The target is tRNA-specific adenosine deaminase.

Target sequence: MTPTTPAPGDRPTAASPSPGPDTASGPGATPGDPVRDPWRAPMRLALAEAARAPGTGDVPVGAVVLGPDGTVLGRGHNAREADGDPTAHAELLALRAAARARGGSDWRLTGCTLVVTLEPCTMCAGAAVLSRVDRVVYGAPDAKAGAAGSLWDALRDRRLNHRPEVVNGVLATECATLLTSFFRPTGPTPPTAQDTTPDTDFDPGPSVG

Starting minibinder: ETEEERRRREGFEKYLKPIEKIYEDLLKDASPEDAEDFKEFLEAFKKSRNDKTPGSPGYGFTMDDEEQRERIERYYQ

Computed backbone of the complex, before any changes:
């Protein structure tokens, strides 16, 4: 389910991205998507991180955190199996790495952008808000656990005292392909066999919220 | 080749194809340090096709179907 609840007076028609890393204009690029194009190169970096996760049997989700100037401050990929740590999601590891790289007495990631290959879950959405990132960019939606609009929205609830800009769908096909390739068809239980019925009884409430 | 062995091989190949494209695109603009890291990983991944050692880049594609299903279920639970 895709949230479609624009705020009164505020239209979620386009995130206004800060000028990010260079937009791709080479072969194979989709022409003209100014909302998403600035984030394609950083998403490839997140995909490169995701590619490492199967080495420990972890699901291939990857993330990077960019500083205000577009430099990579932190990287991570799923490591629940590798670390024996139920919270070792790509986003959390990337946020922690970025905080360590910035150092100093201020733990806030003001001006930073979290780029992740899969819609953040509730835990990672909360971590993004608490870290004070300006923006969350994600690739593939997560119908089962996504907390940036699929299951619910823990990034932009207007009761929050910090709400990052959200850009979705960046290299979504590539991000989803990594996941489905890893999940490979198995006999009786395909990993994504649920139909496309709308998510449960969650009503779209009043906008902004 | 058993059906399970075929599914493992096909899963690895389906995964390698987009990874090669992603890494080729990244190498066009990578810093020297990142470029070295990307090349090293891609080569190691290709060589790990049947390497059942935990920690090898392709380890996750050597698991049998039940083991893989358990890992996927744990990811969502």
């Amino acid at each position: 389910m895709t949230p479609t609840t624009p705020a009164p007076g505020d239209r979620p028609t386009a995130a206004s991205p800060s000028p990010g890393p260079d937009t791709a204009s080479g072969p194979g690029a989709t022409p003209g998507d100014p909302v998403r194009d600035p984030w394609r190169a950083p998403m490839r970096l997140a995909l490169a991180e995701a590619a490492r996760a199967p080495g420990t049997g972890d699901v291939p989700v990857g993330a990077v955190v960019l500083g205000p100037d577009g430099t990579v401050l932190g990287r991570g990929h799923n490591a629940r199996e590798a670390d024996g740590d139920p919270t070792a999601h790509a986003e959390l590891l990337a946020l922690r790495a970025a905080a360590r790289a910035r150092g100093g007495s201020d733990w806030r990631l003001t001006g930073c952008t979290l780029v992740v290959t899969l819609e953040p879950c509730t835990m990672c959405a909360g971590a993004a808000v608490l870290s004070r990132v300006d923006r969350v960019v994600y690739g593939a939606p997560d119908a089962k656990a996504g907390a940036a609009g699929s299951l619910w929205d823990a990034l932009r609830d207007r009761r929050l005292n910090h709400r990052p800009e959200v850009v979705n769908g960046v290299l979504a096909t590539e991000c989803a392909t990594l996941l489905t390739s890893f999940f490979r068809p198995t006999g009786p239980t395909p990993p994504t066999a649920q139909d496309t019925t709308p998510d449960t009884d969650f009503d779209p409430g009043p906008s902004v919220g | 080749e058993t059906e399970e062995e075929r599914r493992r091989r096909e899963g690895f190949e389906k995964y390698l194809k987009p990874i090669e494209k992603i890494y080729e695109d990244l190498l066009k603009d990578a810093s020297p340090e990142d470029a070295e890291d990307f090349k090293e990983f891609l080569e190691a991944f290709k060589k790990s096709r049947n390497d059942k050692t935990p920690g090898s880049p392709g380890y996750g594609f050597t698991m049998d179907d039940e083991e893989q299903r358990e890992r996927i279920e744990r990811y969502y639970q």

Every structure and outcome here is a computer's prediction of the interface, not something measured at the bench.

We begin with p.Phe61Trp, in a loop of the binder, where phenylalanine rests against the target's Pro54 and Phe182. The substitution is predicted to weaken binding sharply, so we keep the starting design. The variant has no reliable placement on the target, which leaves us no new contacts to read. My inference is that the space suits a single ring, and tryptophan's fused rings crowd it.

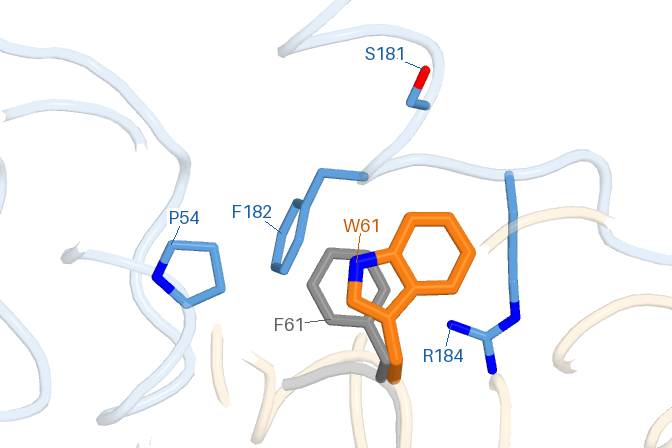
Here is p.Phe61Trp on the earlier pose near target Pro54 and Phe182, with the old side chain gray, the new one orange and the target's residues blue. Throughout, dashed lines are the polar contacts of just the one model drawn; a bond that most other predictions lack is treated as absent in the text.

Round two is p.Pro57Leu, in the same loop. This proline makes a backbone hydrogen bond with the target's Gly55. Predicted affinity decreases steeply, and no convincing complex emerges. Leucine could offer the same backbone oxygen, so the likelier loss is proline's stiffness, which may hold the loop in the shape that presents that oxygen.

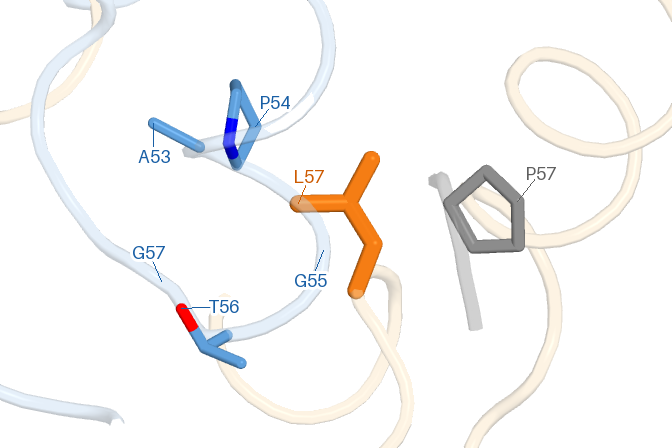
We see p.Pro57Leu overlaid on the earlier pose, beside target Pro54, Gly55 and Thr56.

Now to the binder's first helix, for p.Ile22Trp. Isoleucine lies against the target's Arg44 and Leu47. By the model, this variant is far less likely to bind, and its position is uncertain. Where helix meets helix there is often little spare room, and a large indole could push the surfaces apart.

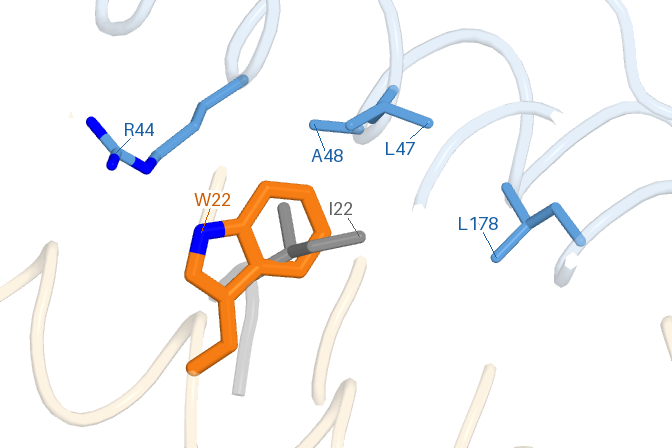
This is p.Ile22Trp on the earlier pose, with target Arg44, Leu47, Ala48 and Leu178.

Round four, p.Gly55Ser, changes the binder's own Gly55, a loop residue whose backbone hydrogen-bonds to that of the target's Gly55. We get a large decrease in predicted affinity, without a dependable pose. Glycine permits close approaches and backbone angles that other residues resist, so even serine may be too much here.

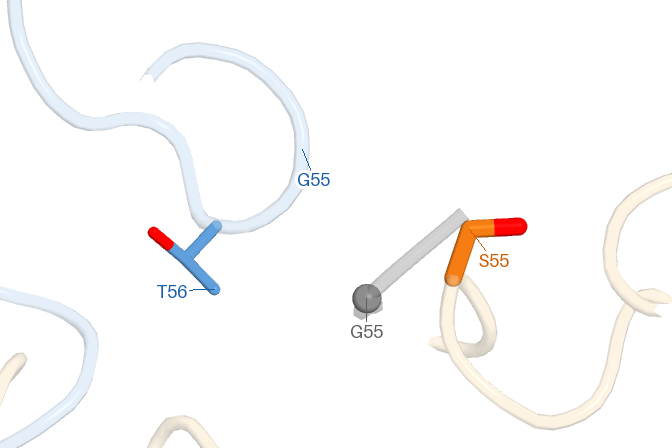
The earlier pose frames p.Gly55Ser next to target Gly55 and Thr56.

In the second helix we have p.Phe41Ile. The phenylalanine covers the target's Ala51 and Arg52. Isoleucine is predicted to weaken binding greatly, and the model cannot settle on a complex. Both residues are hydrophobic, but isoleucine is shorter and branches near the backbone, so it probably cannot cover the same patch.

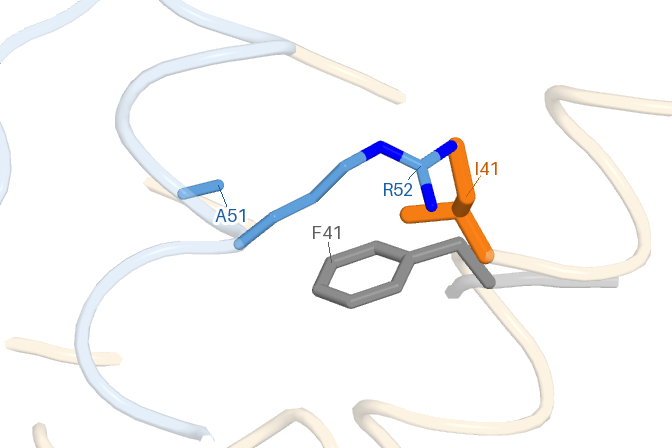
Target Ala51 and Arg52 accompany p.Phe41Ile, placed on the earlier pose.

Round six takes us back to the loop with p.Tyr59Arg. Tyrosine lies over the target's Gly55 and Thr56. The result is a design much less likely to bind, by the model, with no trustworthy arrangement of the chains. A glycine leaves its backbone exposed for a flat ring to lie on, and a flexible, charged arginine may be a poor replacement.

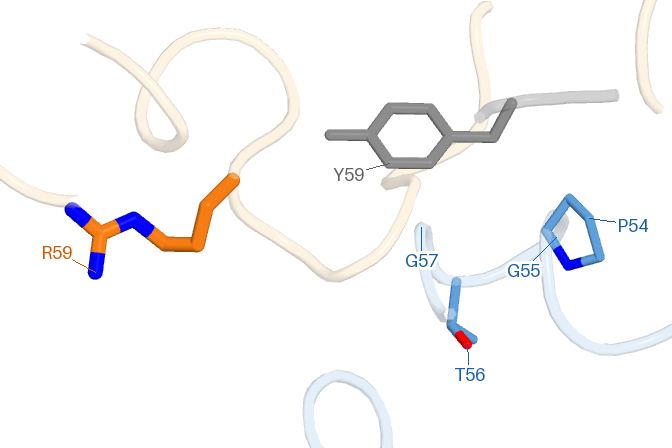
Here p.Tyr59Arg is set on the earlier pose, by target Gly55 and Thr56.

Next comes p.Pro54Thr. This is the binder's Pro54, a loop residue that only grazes the target's Gly55. Predicted affinity decreases dramatically, and the binder finds no clear seat. So slight a contact does not explain that. As at position 57, I suspect proline is shaping the loop for its neighbours.

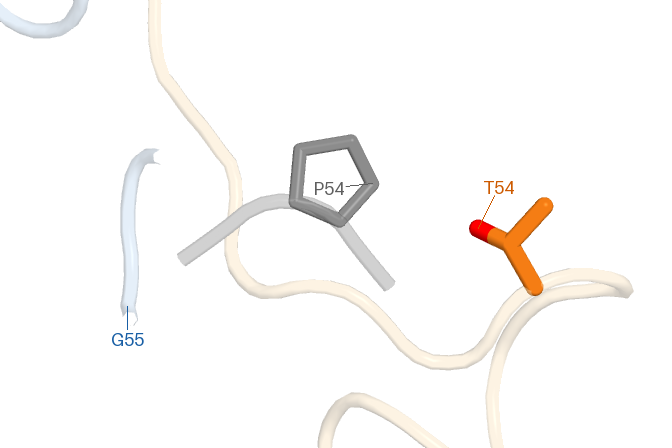
This overlay on the earlier pose shows p.Pro54Thr and target Gly55.

Round eight is p.Phe41Leu, again replacing the ring that sits on the target's Ala51 and Arg52. It is predicted to weaken binding severely, leaving the pose unresolved. Leucine generally suits a helix better than isoleucine, yet fares similarly, so branching near the backbone cannot be the whole story. Both lack phenylalanine's broad, flat face, which may be what this patch needs.

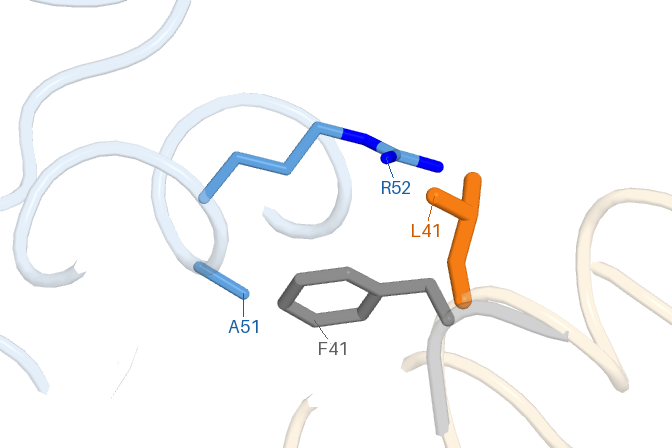
We have p.Phe41Leu on the earlier pose, facing target Ala51 and Arg52.

With p.Tyr59Ile, we put an aliphatic side chain in place of the tyrosine over the target's Gly55 and Thr56. By the model, binding becomes far less likely, and no credible complex forms. Isoleucine is uncharged, so arginine's charge alone cannot account for the trouble at this position. Losing the ring would explain both results.

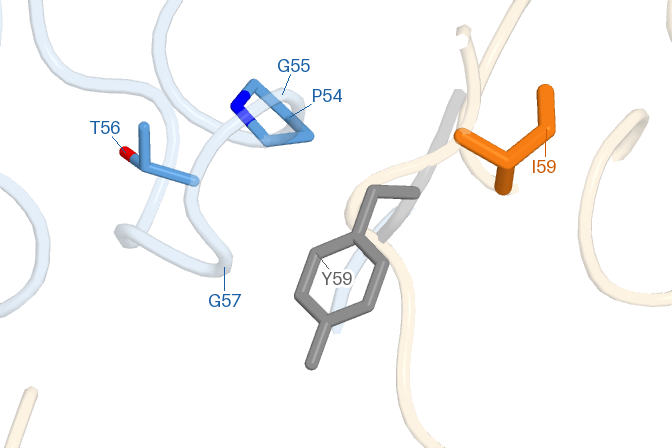
Target Pro54 through Gly57 are drawn with p.Tyr59Ile on the earlier pose.

Round ten, p.Tyr23Phe, removes just a hydroxyl from the first helix. The tyrosine touches the target's Ala48 and hydrogen-bonds to its backbone. Predicted affinity decreases by a wide margin, so the starting design is still the best design so far. The variant cannot be placed with confidence. Since the ring remains, the hydroxyl seems to matter in this design, perhaps through that hydrogen bond.

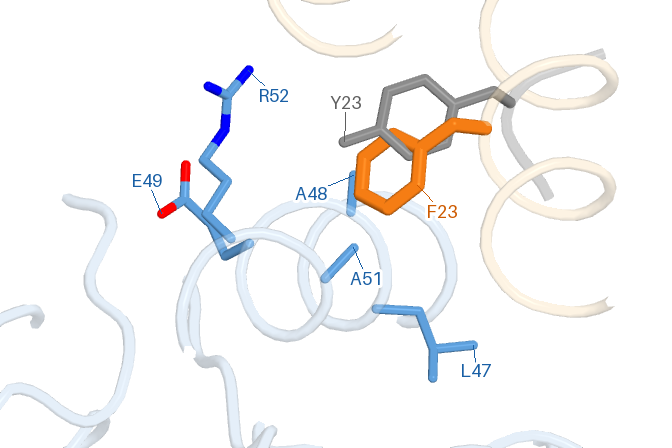
On the earlier pose, p.Tyr23Phe appears near target Ala48, Ala51 and Arg52.

We move to the third helix for p.Tyr76Trp, where tyrosine leans on the target's Lys144. This substitution is predicted to strengthen binding, and we carry it forward in the new best design so far. Tryptophan keeps Lys144, adds packing against the target's Asp142 and Phe183, and hydrogen-bonds to Asp142. The indole probably suits this site because it offers both a wider surface and an NH donor for the carboxylate.

Other contacts shift too. The binder's Gln68 and Ile72 now pack against target Phe182, and its Ile22 trades target Arg44 for Leu178. Binder Pro18 leaves Leu178, and binder Tyr15 loses its hydrogen bond to the backbone of target Ala50.

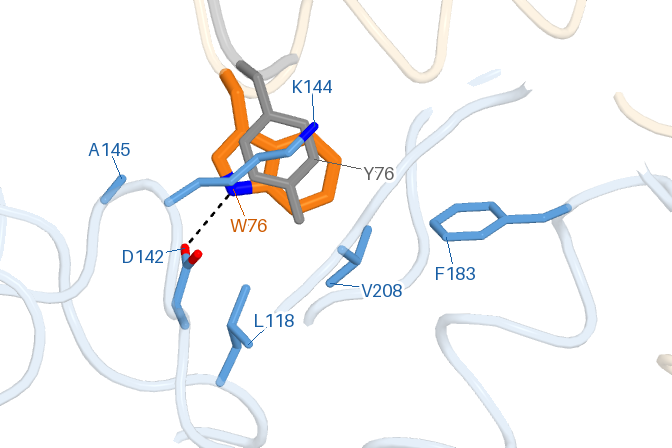
Here is p.Tyr76Trp among target Asp142, Lys144 and Phe183.

Round twelve adds p.Tyr59Lys to that design, replacing the ring against the target's Gly55 and Thr56. Lysine is predicted to weaken binding drastically, with no stable answer for where the binder sits. It has length but no flat face, which fits our reading of arginine and isoleucine.

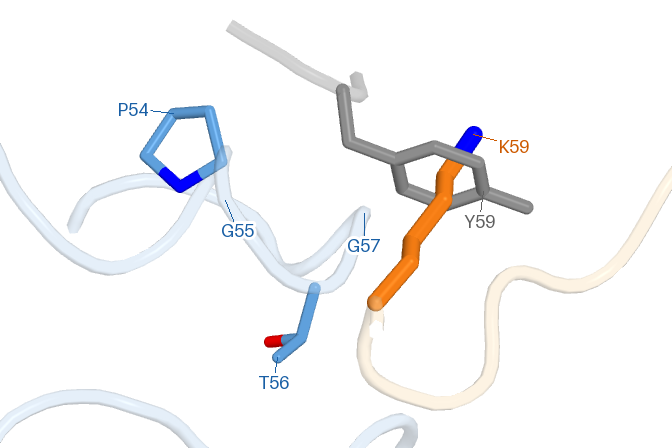
The view places p.Tyr59Lys on the earlier pose, alongside target Gly55 and Thr56.

Now consider p.Asp64Pro, just before the binder's third helix. Aspartate makes only glancing contact with the target's Arg184. The model finds this variant much less likely to bind and gives it no firm pose. The old contact explains little. Proline might distort the backbone between binder Met63 and Asp65, which both engage Arg184, or remove a side chain that caps the helix.

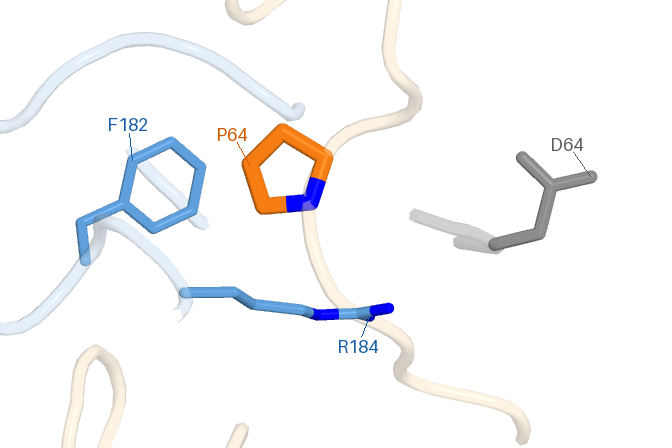
Target Phe182 and Arg184 are shown with p.Asp64Pro on the earlier pose.

Round fourteen, p.Asp64Asn, swaps that same aspartate, at the fringe of target Arg184, for its neutral amide. Predicted affinity is essentially unchanged, and we keep aspartate. Asparagine also just brushes Arg184, while binder Gln77 loses a backbone hydrogen bond to target Arg80. The negative charge thus seems dispensable, which suggests that proline's problem is local geometry.

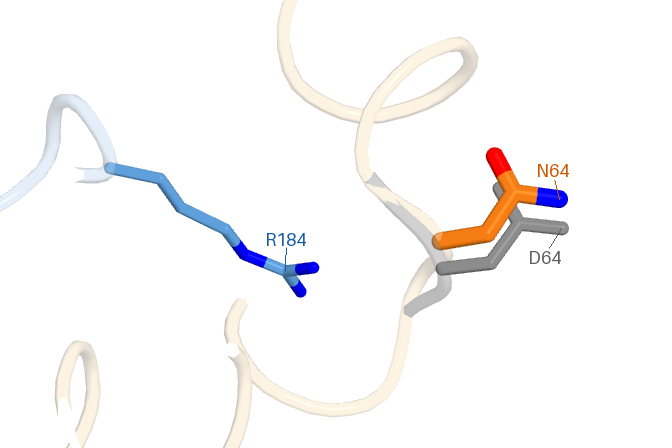
This close-up shows p.Asp64Asn and target Arg184.

Back on the first helix, we try p.Lys14Arg. In the best design so far, lysine packs against the target's Ser181 and hydrogen-bonds to the backbone of its Phe183. Predicted affinity increases, so Arg14 joins Trp76 in the design we carry forward. Arginine hydrogen-bonds to the backbones of both Ser181 and Phe183, and rests on target Pro185. Its guanidinium spreads donors over a wider span, probably a better match for the carbonyls where this target helix ends.

Along the binder's helix, Pro18 trades target Thr177 for Leu178, Ile22 gains Ala48, Asp25 packs against Arg44, and Ile19 leaves Ala51. Notice that binder Tyr23 loses its hydrogen bond to Ala48, so that particular bond cannot be essential in every design.

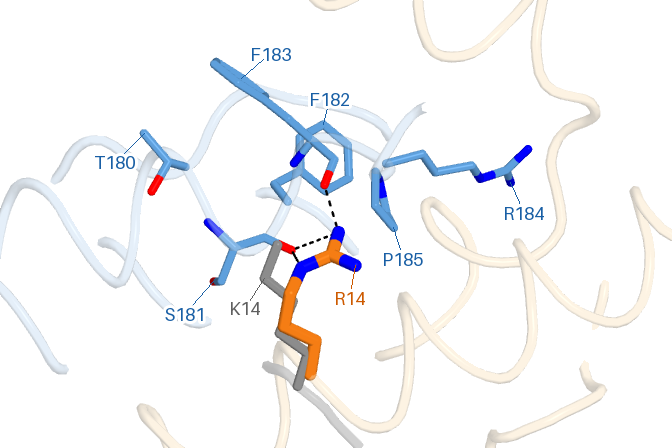
We see p.Lys14Arg with target Ser181, Phe183 and Pro185.

Round sixteen is p.Tyr59Thr, putting a small polar residue where tyrosine covers the target's Gly55 and Thr56. A large decrease in predicted affinity follows, and the pose is undetermined. Keeping a hydroxyl is not enough. Long or short, charged or neutral, these replacements all lack the aromatic ring, our likeliest explanation.

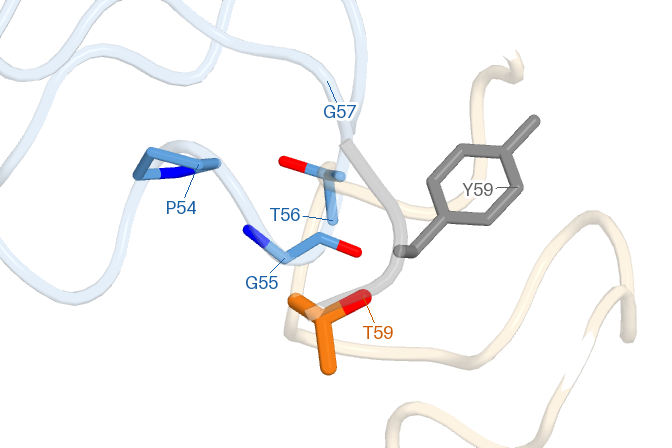
Here p.Tyr59Thr is superimposed on the earlier pose, near target Gly55 and Thr56.

Then we have p.Asp25Glu, in the first helix, where aspartate packs against the target's Arg44 and forms a salt bridge with it. The substitution is predicted to weaken binding, and aspartate stays. Glutamate still touches Arg44, but the salt bridge is gone, as is the one from binder Asp29. The extra methylene probably puts the charge in the wrong place.

Elsewhere, binder Ile22 leaves target Ala48 and binder Asp34 leaves target Leu45. The binder's Pro18, Ile19 and Tyr23 recover the contacts they lost with p.Lys14Arg, apparently without making up the difference.

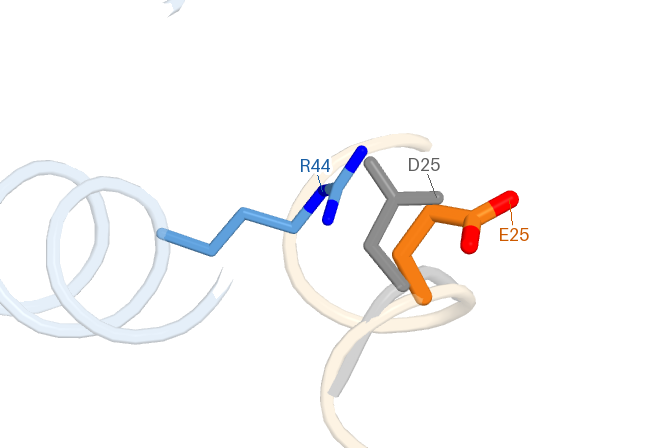
This is p.Asp25Glu beside target Arg44, with the old binder laid onto the new pose.

Our best design overall therefore carries p.Lys14Arg and p.Tyr76Trp. Its interface is confidently modelled, and by the model it is far more likely to bind than the starting design.

Final sequence: ETEEERRRREGFERYLKPIEKIYEDLLKDASPEDAEDFKEFLEAFKKSRNDKTPGSPGYGFTMDDEEQRERIERYWQ

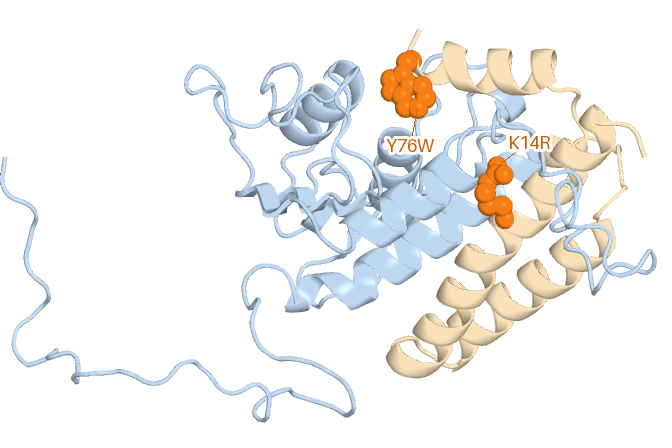
The whole final complex has the target in pale blue, the binder in pale orange and the changed side chains as orange spheres.

So what does this target want from a binder? The predictions favor tryptophan at binder position 76, against target Asp142, Lys144 and Phe183, and arginine at 14, reaching the target backbone at Ser181 and Phe183. They favor aspartate over glutamate at 25 for pairing with target Arg44. They also favor keeping the binder's rings: Phe41 on target Ala51 and Arg52, Tyr59 on Gly55 and Thr56, Phe61 on Pro54 and Phe182, and Tyr23 with its hydroxyl, although that was tested only in the starting design.

Other binder residues help carry the modelled interface but were never varied. These include Tyr15 and Tyr75, which pack broadly, Asp37 and Asp65, which pair with target arginines, and Arg71 and Arg74, which pair with target Glu81.

As for what to avoid, the predictions argue against tryptophan in place of the binder's Ile22 or Phe61, and against the non-aromatic replacements tried at 41 and 59. Position 64 accepts asparagine but not proline. And they favor leaving the binder's Pro54, Gly55 and Pro57 alone, probably because the loop needs its shape to meet the target backbone to backbone.